The target was a GatB/YqeY domain-containing protein from Vibrio.

Target sequence: MNMYQRLRNEKVRALKEKDSVAKRLIPYVLSMANTKDGLVGGSAGAEPSDAAIFDSINKTISANKDLLENKECANLRAEIAFLETLLPDVMGEDELRKVMSELQFETIGDAMKQLSQQYPGKFEKPMASKIAREML

Starting minibinder sequence: DLDELIEKLLKMESGEEALRIVQVFVKNNDPKSIEKLVEKLEEAAEKEGDDNFEDHVAALIYKIRYLQ

Predicted complex (target, then binder):
């Protein structure tokens, strides 16, 4: 299930459960993601890419964090917390080593290509490169 | 005119420009006019059955509340 469908499902849940944070943020994230992919104006049936959605989420988190530096607000913190649940978890070193030990690669470039295909956005590139070097 | 502004906002291809226009409107208008804008945007969203259109309208409303 891609992020667009996941967020549509979350919007339905938020309406049923009266989750006001998700109700406000999901439409905003999707609208901003459409702007990123050039799908502005609400073309019927348009789906922003996962990359655009992640970018929109991260930009919204950054904007809310900037506002918190000027004025403390519990609502902004709740928004950041919700948005962070939508991002993929970045693997720590131990988990990344475990995943990479199951890969077959002969070069660092091959390892990075496989990780990017299987775990997009879920690893830090310098850490993965270091681990790949150690495994060769 | 408010109806013209709403029609413009809802037909724009640039979400960033639409948000900028909303920001200018909020700076230059009293709270009652801003409430009327939100009210009409909500009415437009309920009328339209398209998910992307509803998301666009919701994003405009969210930005209006955030600027206040």
């Amino acid at each position: 299930m891609n992020m667009y469908q996941r967020l549509r499902n979350e919007k339905v849940r938020a309406l049923k459960e009266k989750d006001s944070v998700a109700k406000r943020l999901i439409p905003y994230v999707l609208s901003m993601a459409n702007t990123k992919d050039g799908l502005v104006g609400g073309s019927a049936g348009a789906e922003p890419s996962d990359a655009a959605i992640f970018d929109s989420i991260n930009k919204t988190i950054s904007a809310n964090k900037d506002l918190l530096e000027n004025k403390e607000c519990a609502n902004l913190r709740a928004e950041i917390a919700f948005l962070e649940t939508l991002l993929p978890d970045v693997m720590g070193e131990d988990e990344l080593r475990k995943v990479m030990s199951e890969l077959q690669f002969e070069t660092i470039g091959d390892a990075m290509k496989q990780l990017s295909q299987q775990y997009p956005g879920k690893f830090e590139k310098p850490m993965a490169s270091k681990i790949a070097r150690e495994m060769l | 005119d408010l109806d013209e502004l709403i029609e413009k906002l809802l037909k724009m291809e640039s979400g960033e420009e639409a948000l900028r226009i909303v920001q200018v409107f909020v700076k230059n208008n009293d709270p009652k006019s801003i409430e009327k804008l939100v009210e009409k945007l909500e009415e437009a969203a309920e009328k339209e059955g398209d998910d992307n259109f509803e998301d666009h309208v919701a994003a405009l409303i969210y930005k209006i509340r955030y600027l206040q």

All structures and binding outcomes described here were computed predictions, not measurements.

## Mutant 1: A59F

The A59F mutant ranked worse than the starting binder, which remained the working design. Ala59, in binder helix 4, had rested against target Tyr28. With phenylalanine, no reliable binding arrangement emerged, suggesting too little room for an aromatic ring.

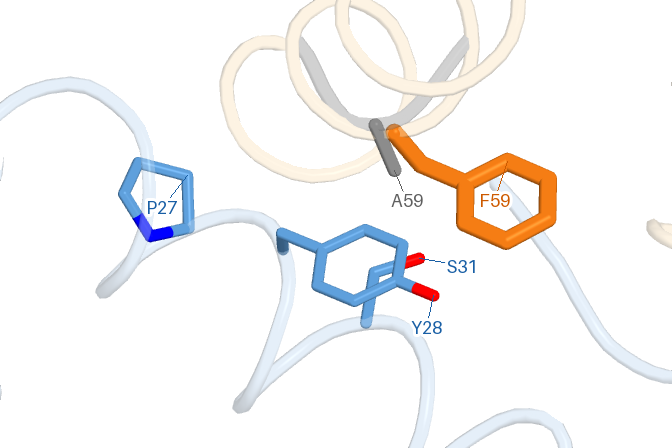
A59F beside target Pro27, Tyr28 and Ser31, with the old side chain gray, the new one orange and target residues blue. Dashes in these pictures mark polar contacts in a single prediction; the text goes by what most predictions agree on, which may be fewer bonds.

## Mutant 2: E16Q

E16Q left predicted affinity essentially unchanged and was not retained. In binder helix 2, Glu16 had grazed target Thr35, while glutamine grazed Met32 instead. The charge of so peripheral a side chain apparently mattered little.

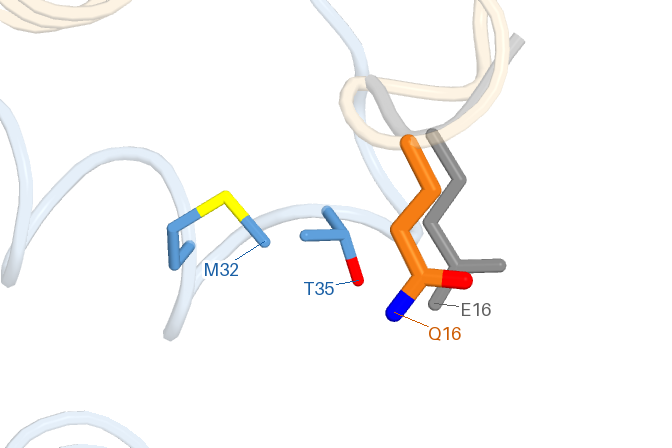
E16Q near target Met32 and Thr35.

## Mutant 3: A59P

A59P made the design less likely to bind, by the model, and was discarded. Alanine had contacted target Tyr28, but the mutant could not be placed with confidence. Proline lacks a backbone amide hydrogen and may have distorted binder helix 4.

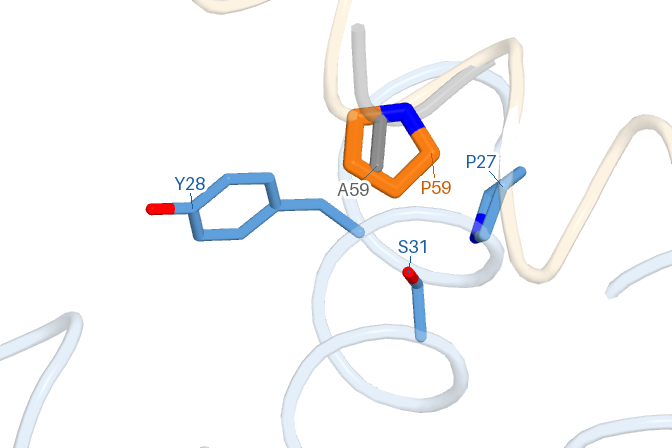
A59P laid onto the working design's pose, near target Pro27, Tyr28 and Ser31.

## Mutant 4: E13D+E16M+D50E+Y62V

The combination E13D+E16M+D50E+Y62V ranked worse and was dropped. Tyr62, in binder helix 4, had lain against target Arg24, Leu25 and Tyr28 and hydrogen-bonded to Glu79; the other replaced residues had made little or no contact. Losing the ring was a plausible cause, but the replacements were not separated and the mutant's pose was uncertain.

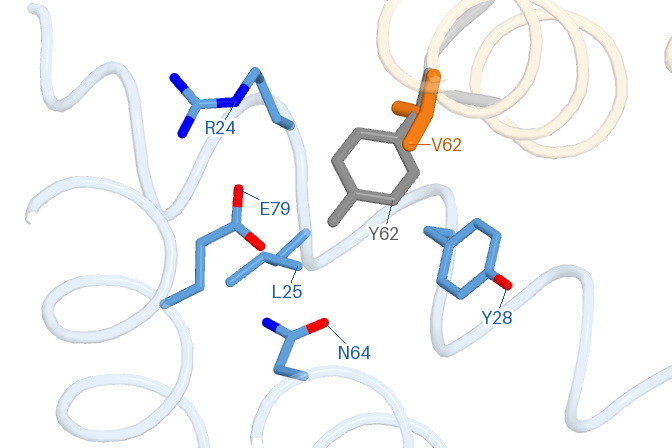
Y62V laid onto the working design's pose, near target Arg24, Leu25, Tyr28 and Glu79.

## Mutant 5: E13V+S14E+Y62F+Y66Q

With E13V+S14E+Y62F+Y66Q, the ranking hardly moved, and the working design stood. Binder Phe62 still met target Arg24 and Tyr28, but lost Leu25 and, lacking a hydroxyl, the bond to Glu79. Binder Gln66 only brushed target Asn64 and Leu67, where tyrosine had covered Leu67 and Leu76. In a binder loop, Val13 gained contact with target Val40 and Glu14 skimmed target Thr35, perhaps offsetting those losses.

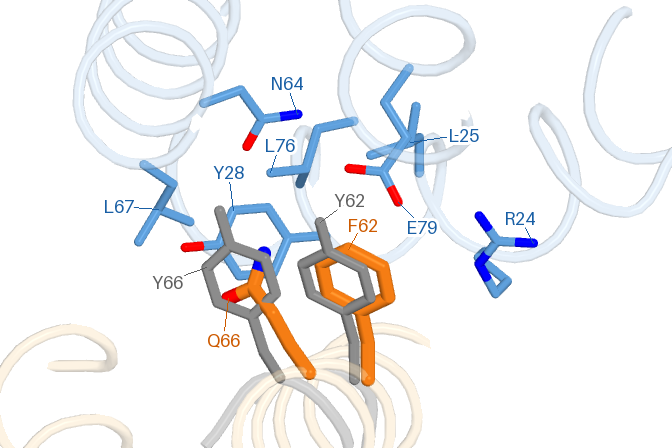
Y62F+Y66Q among target Arg24, Tyr28, Asn64, Leu67, Leu76 and Glu79.

## Mutant 6: G15F+K36E+D50N+A58S

G15F+K36E+D50N+A58S was expected to enhance affinity and became the working design. In binder helix 2, Gly15 had scarcely reached target Thr35, whereas Phe15 settled against target Tyr28, Ser31 and Met32 and made a backbone hydrogen bond with Thr35. Binder loop residue Asn50 turned a faint contact with target Gly42 into a hydrogen bond to its backbone, and also met Ala44.

Binder position 58 stayed against target Pro27, and position 36 remained outside the interface. Burial of the ring and the new loop bond could both have helped, but neither was tested alone.

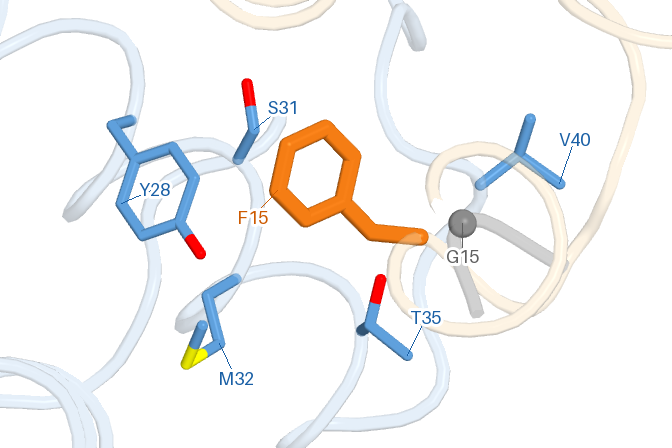
G15F beside target Tyr28, Ser31, Met32 and Thr35.

## Mutant 7: A59G

A59G ranked about level with the working design and was not adopted. Removing the methyl group left only glancing contact with target Pro27 and Tyr28. New contacts may have compensated: binder Glu16 met target Met32 and Thr35, and binder Tyr62 met target Leu25.

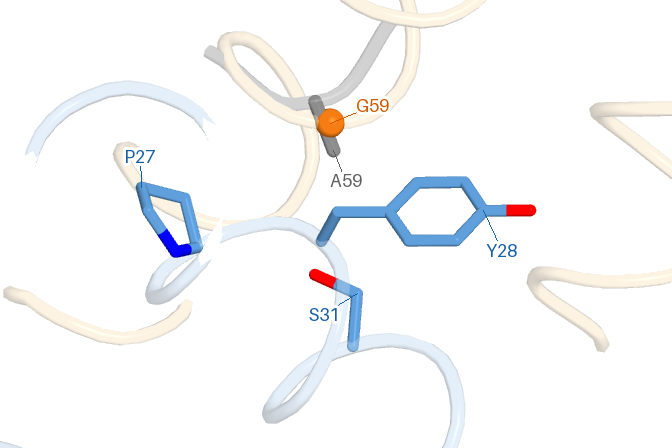
A59G near target Pro27, Tyr28 and Ser31.

## Mutant 8: M12G+A59G

The M12G+A59G mutant was more likely to bind, by the model, and both replacements were carried forward. Binder loop residue Met12 had brushed target Val40 and Gly41, but Gly12 made no lasting contact. Gly59 again loosened contact with target Tyr28, while binder Glu16 gained target Thr35 and binder Tyr62 gained target Leu25 and Glu79.

Since A59G alone had been neutral, the gain pointed to M12G or to the pairing. A more flexible loop may have let neighboring residues settle closer.

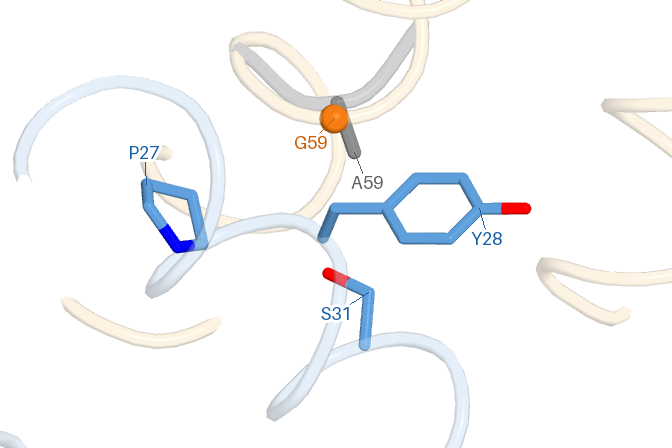
A59G in the double mutant, near target Pro27, Tyr28 and Ser31.

## Mutant 9: Y66K

Y66K ranked better and joined the working design. Tyr66, near the end of binder helix 4, had leaned on target Leu67 and Leu76. Lysine kept the Leu67 contact, hydrogen-bonded to target Asn64 and formed a salt bridge with target Glu79. A hydrocarbon stem with a positive tip seemed to suit this mixed nonpolar and acidic patch.

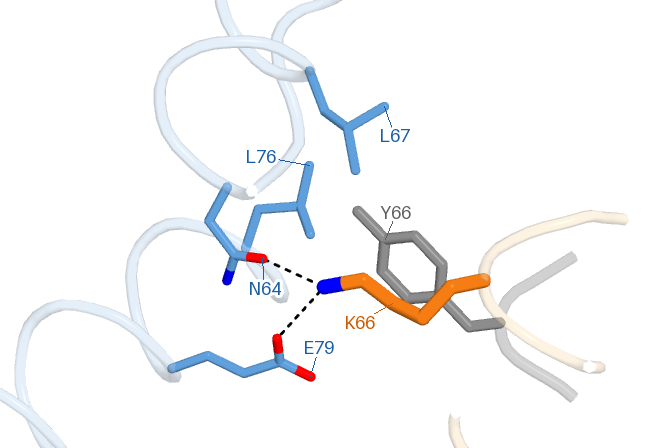
Y66K among target Asn64, Leu67, Leu76 and Glu79.

## Mutant 10: D51R+N52L

D51R+N52L was expected to reduce affinity sharply and was rejected. At the start of binder helix 4, Arg51 put a positive charge beside target Arg8, which aspartate had lightly touched. Leu52 still met target Gly42 and Ser43, but lost asparagine's hydrogen bonds to Arg8 and the backbone of Ser43 and Ala46. Repulsion and lost bonds probably both contributed, in unknown shares.

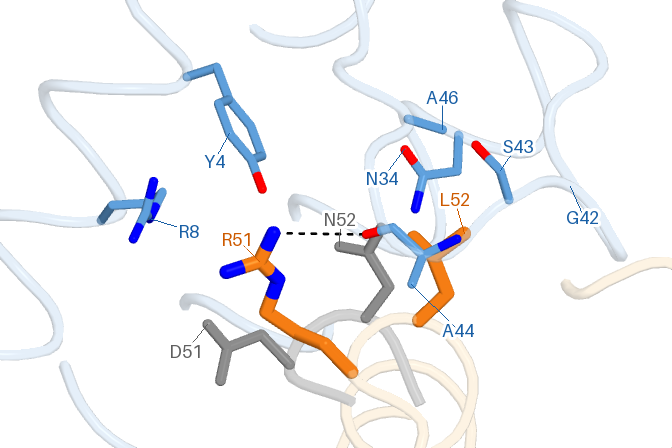
D51R+N52L near target Arg8, Gly42, Ser43 and Ala46.

## Mutant 11: E13K

By the model, E13K made binding more likely, and it was retained. Binder Glu13 had only skimmed target Val40 and Gly41; Lys13 linked the binder loop to Gly41 through a hydrogen bond between backbones. Because this bond did not involve the side chain, the contacts left the preference for lysine unexplained.

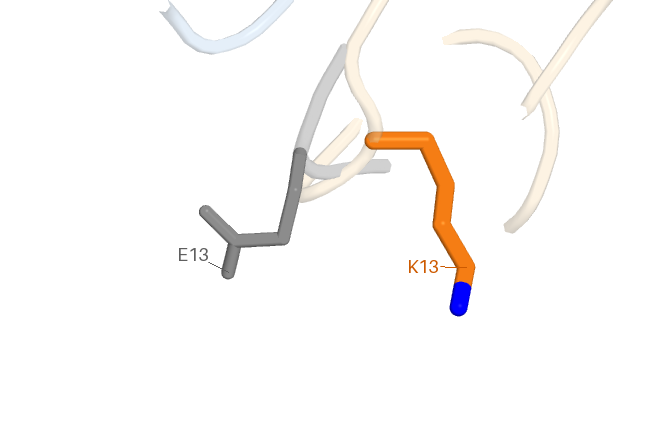
E13K, with no target residue close enough to be drawn.

## Mutant 12: H56N

H56N ranked worse and was set aside. His56, in binder helix 4, had touched target Gly41 and made a backbone hydrogen bond with Ser31. Asparagine bonded to target Ser31 and the backbone of Gly38 and Leu39, but the binder shifted, and its Lys13 and Glu16 lost their bonds to target Gly41 and Thr35. The local gains apparently did not repay these losses.

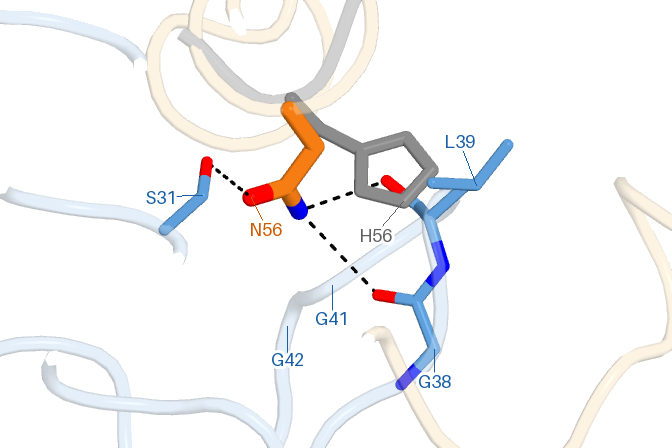
H56N near target Ser31, Gly38, Leu39 and Gly41.

## Mutant 13: H56N+R65E

The pair H56N+R65E was expected to reduce affinity and was not kept. Asn56 made the same new bonds, and the binder again shifted, losing its bonds to target Gly41 and Thr35. Binder position 65, previously without steady contact, formed a salt bridge with target Arg24. Binder Lys66 also came near that arginine, however, and repulsion may have eroded any benefit.

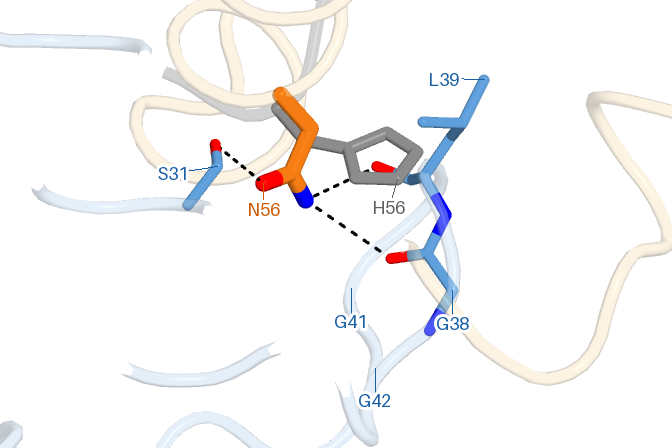
H56N in the double mutant, near target Ser31, Gly38, Leu39 and Gly41.

## Mutant 14: E16K+D51Y+N52S+G59R

E16K+D51Y+N52S+G59R ranked far worse and was discarded. Binder Lys16 lost target Thr35, while Tyr51 stayed against target Arg8. Binder Ser52 bonded to target Asn34 and Asp37 in place of Tyr4, Arg8, Ser43 and Ala46. Binder Arg59 pressed against target Tyr28, Ser31 and Met32, the surface used by binder Phe15, which lost Tyr28 and Ser31 as the pose shifted. Crowding may have compounded the loss of asparagine's bonds, though no replacement was isolated.

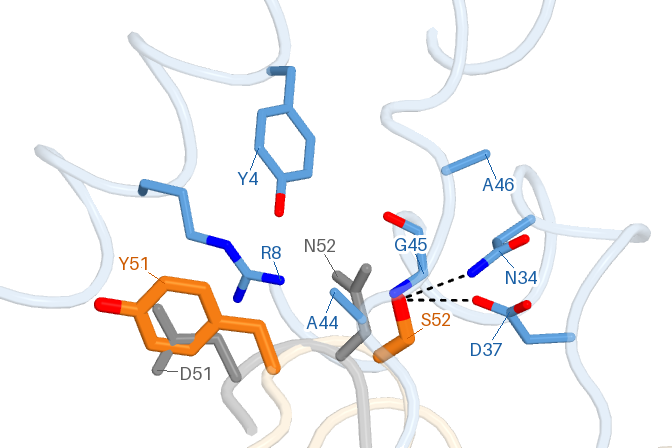
D51Y+N52S near target Tyr4, Arg8, Asn34, Asp37 and Ala46.

## Mutant 15: F15Y+L19I+D55A+H56A

The model rated F15Y+L19I+D55A+H56A much less likely to bind, and it was dropped. No dependable pose remained. Binder Phe15 and Leu19 had both met target Tyr28, binder His56 had engaged target Ser31 and Gly41, and binder Asp55 had formed salt bridges with target Arg8 and Lys11. Removing that carboxylate was plausibly costly, but its effect could not be separated from the rest.

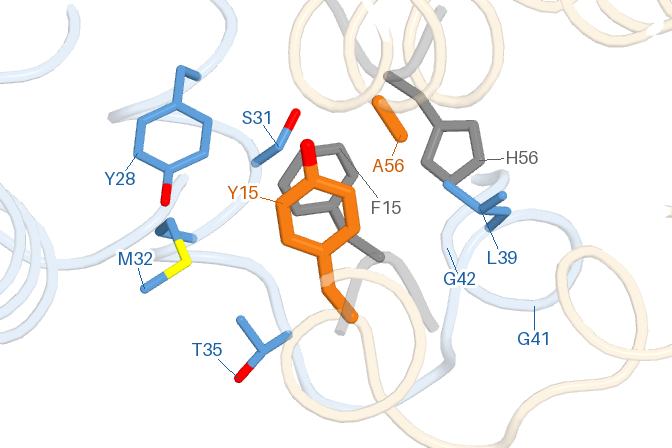
F15Y+H56A near target Tyr28, Ser31, Met32 and Gly41.

## Mutant 16: K13H+E16Q+N50Y+D51S

K13H+E16Q+N50Y+D51S ranked worse, leaving the working design unchanged. Binder Gln16 preserved the contacts with target Thr35, but His13 and Tyr50 lost the bonds to the target backbone at Gly41 and Gly42. Binder Ser51 made lighter contact with target Arg8 than aspartate had, and binder Asn52 lost its bond to that arginine. Together, these losses probably loosened the hold on the target loop and its basic neighbor.

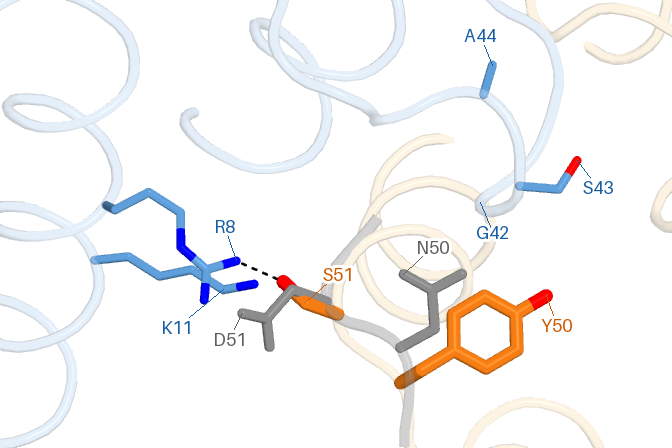
N50Y+D51S near target Arg8, Lys11, Gly42 and Ala44.

## What the target wants from a binder

The best design was mutant 11, carrying M12G+E13K+G15F+K36E+D50N+A58S+A59G+Y66K. It ranked far better than the start, with a confidently predicted interface.

Final sequence: DLDELIEKLLKGKSFEEALRIVQVFVKNNDPKSIEELVEKLEEAAEKEGNDNFEDHVSGLIYKIRKLQ

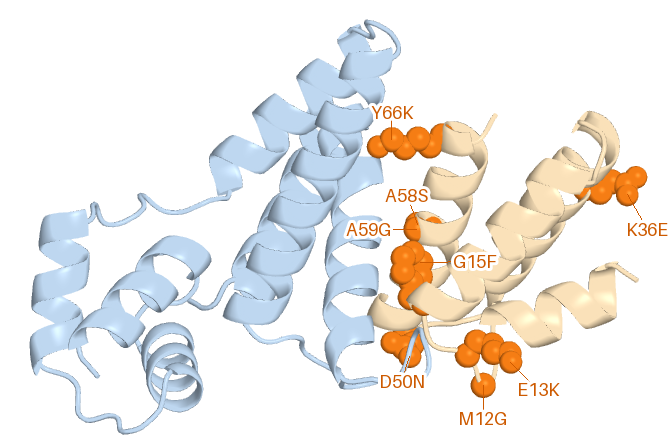
The final complex, with the target pale blue, the binder pale orange and side chains that differ from the start as orange spheres.

Along binder helix 4, the predictions favored acidic Asp51 and Asp55 facing the target's basic Arg8 and Lys11 patch, with the amide of Asn52 bonding to target Tyr4, Arg8 and loop backbone. Histidine was preferred to asparagine at binder position 56, and lysine to tyrosine at 66, opposite target Asn64 and Glu79. Around target Tyr28, the favored binder placed aromatic rings at 15 and 62, nonpolar Leu19 and a very small residue at 59. Its loops combined Gly12 with Lys13 and Asn50, which held the target backbone at Gly41 and Gly42.

The predictions disfavored bulk or proline at binder position 59, and new hydrogen bonds gained at the cost of the established pose. Combined replacements also argued, less directly, against positive charge beside target Arg8 and against removing the binder's Asn52 amide, Asp55 carboxylate or ring at position 62.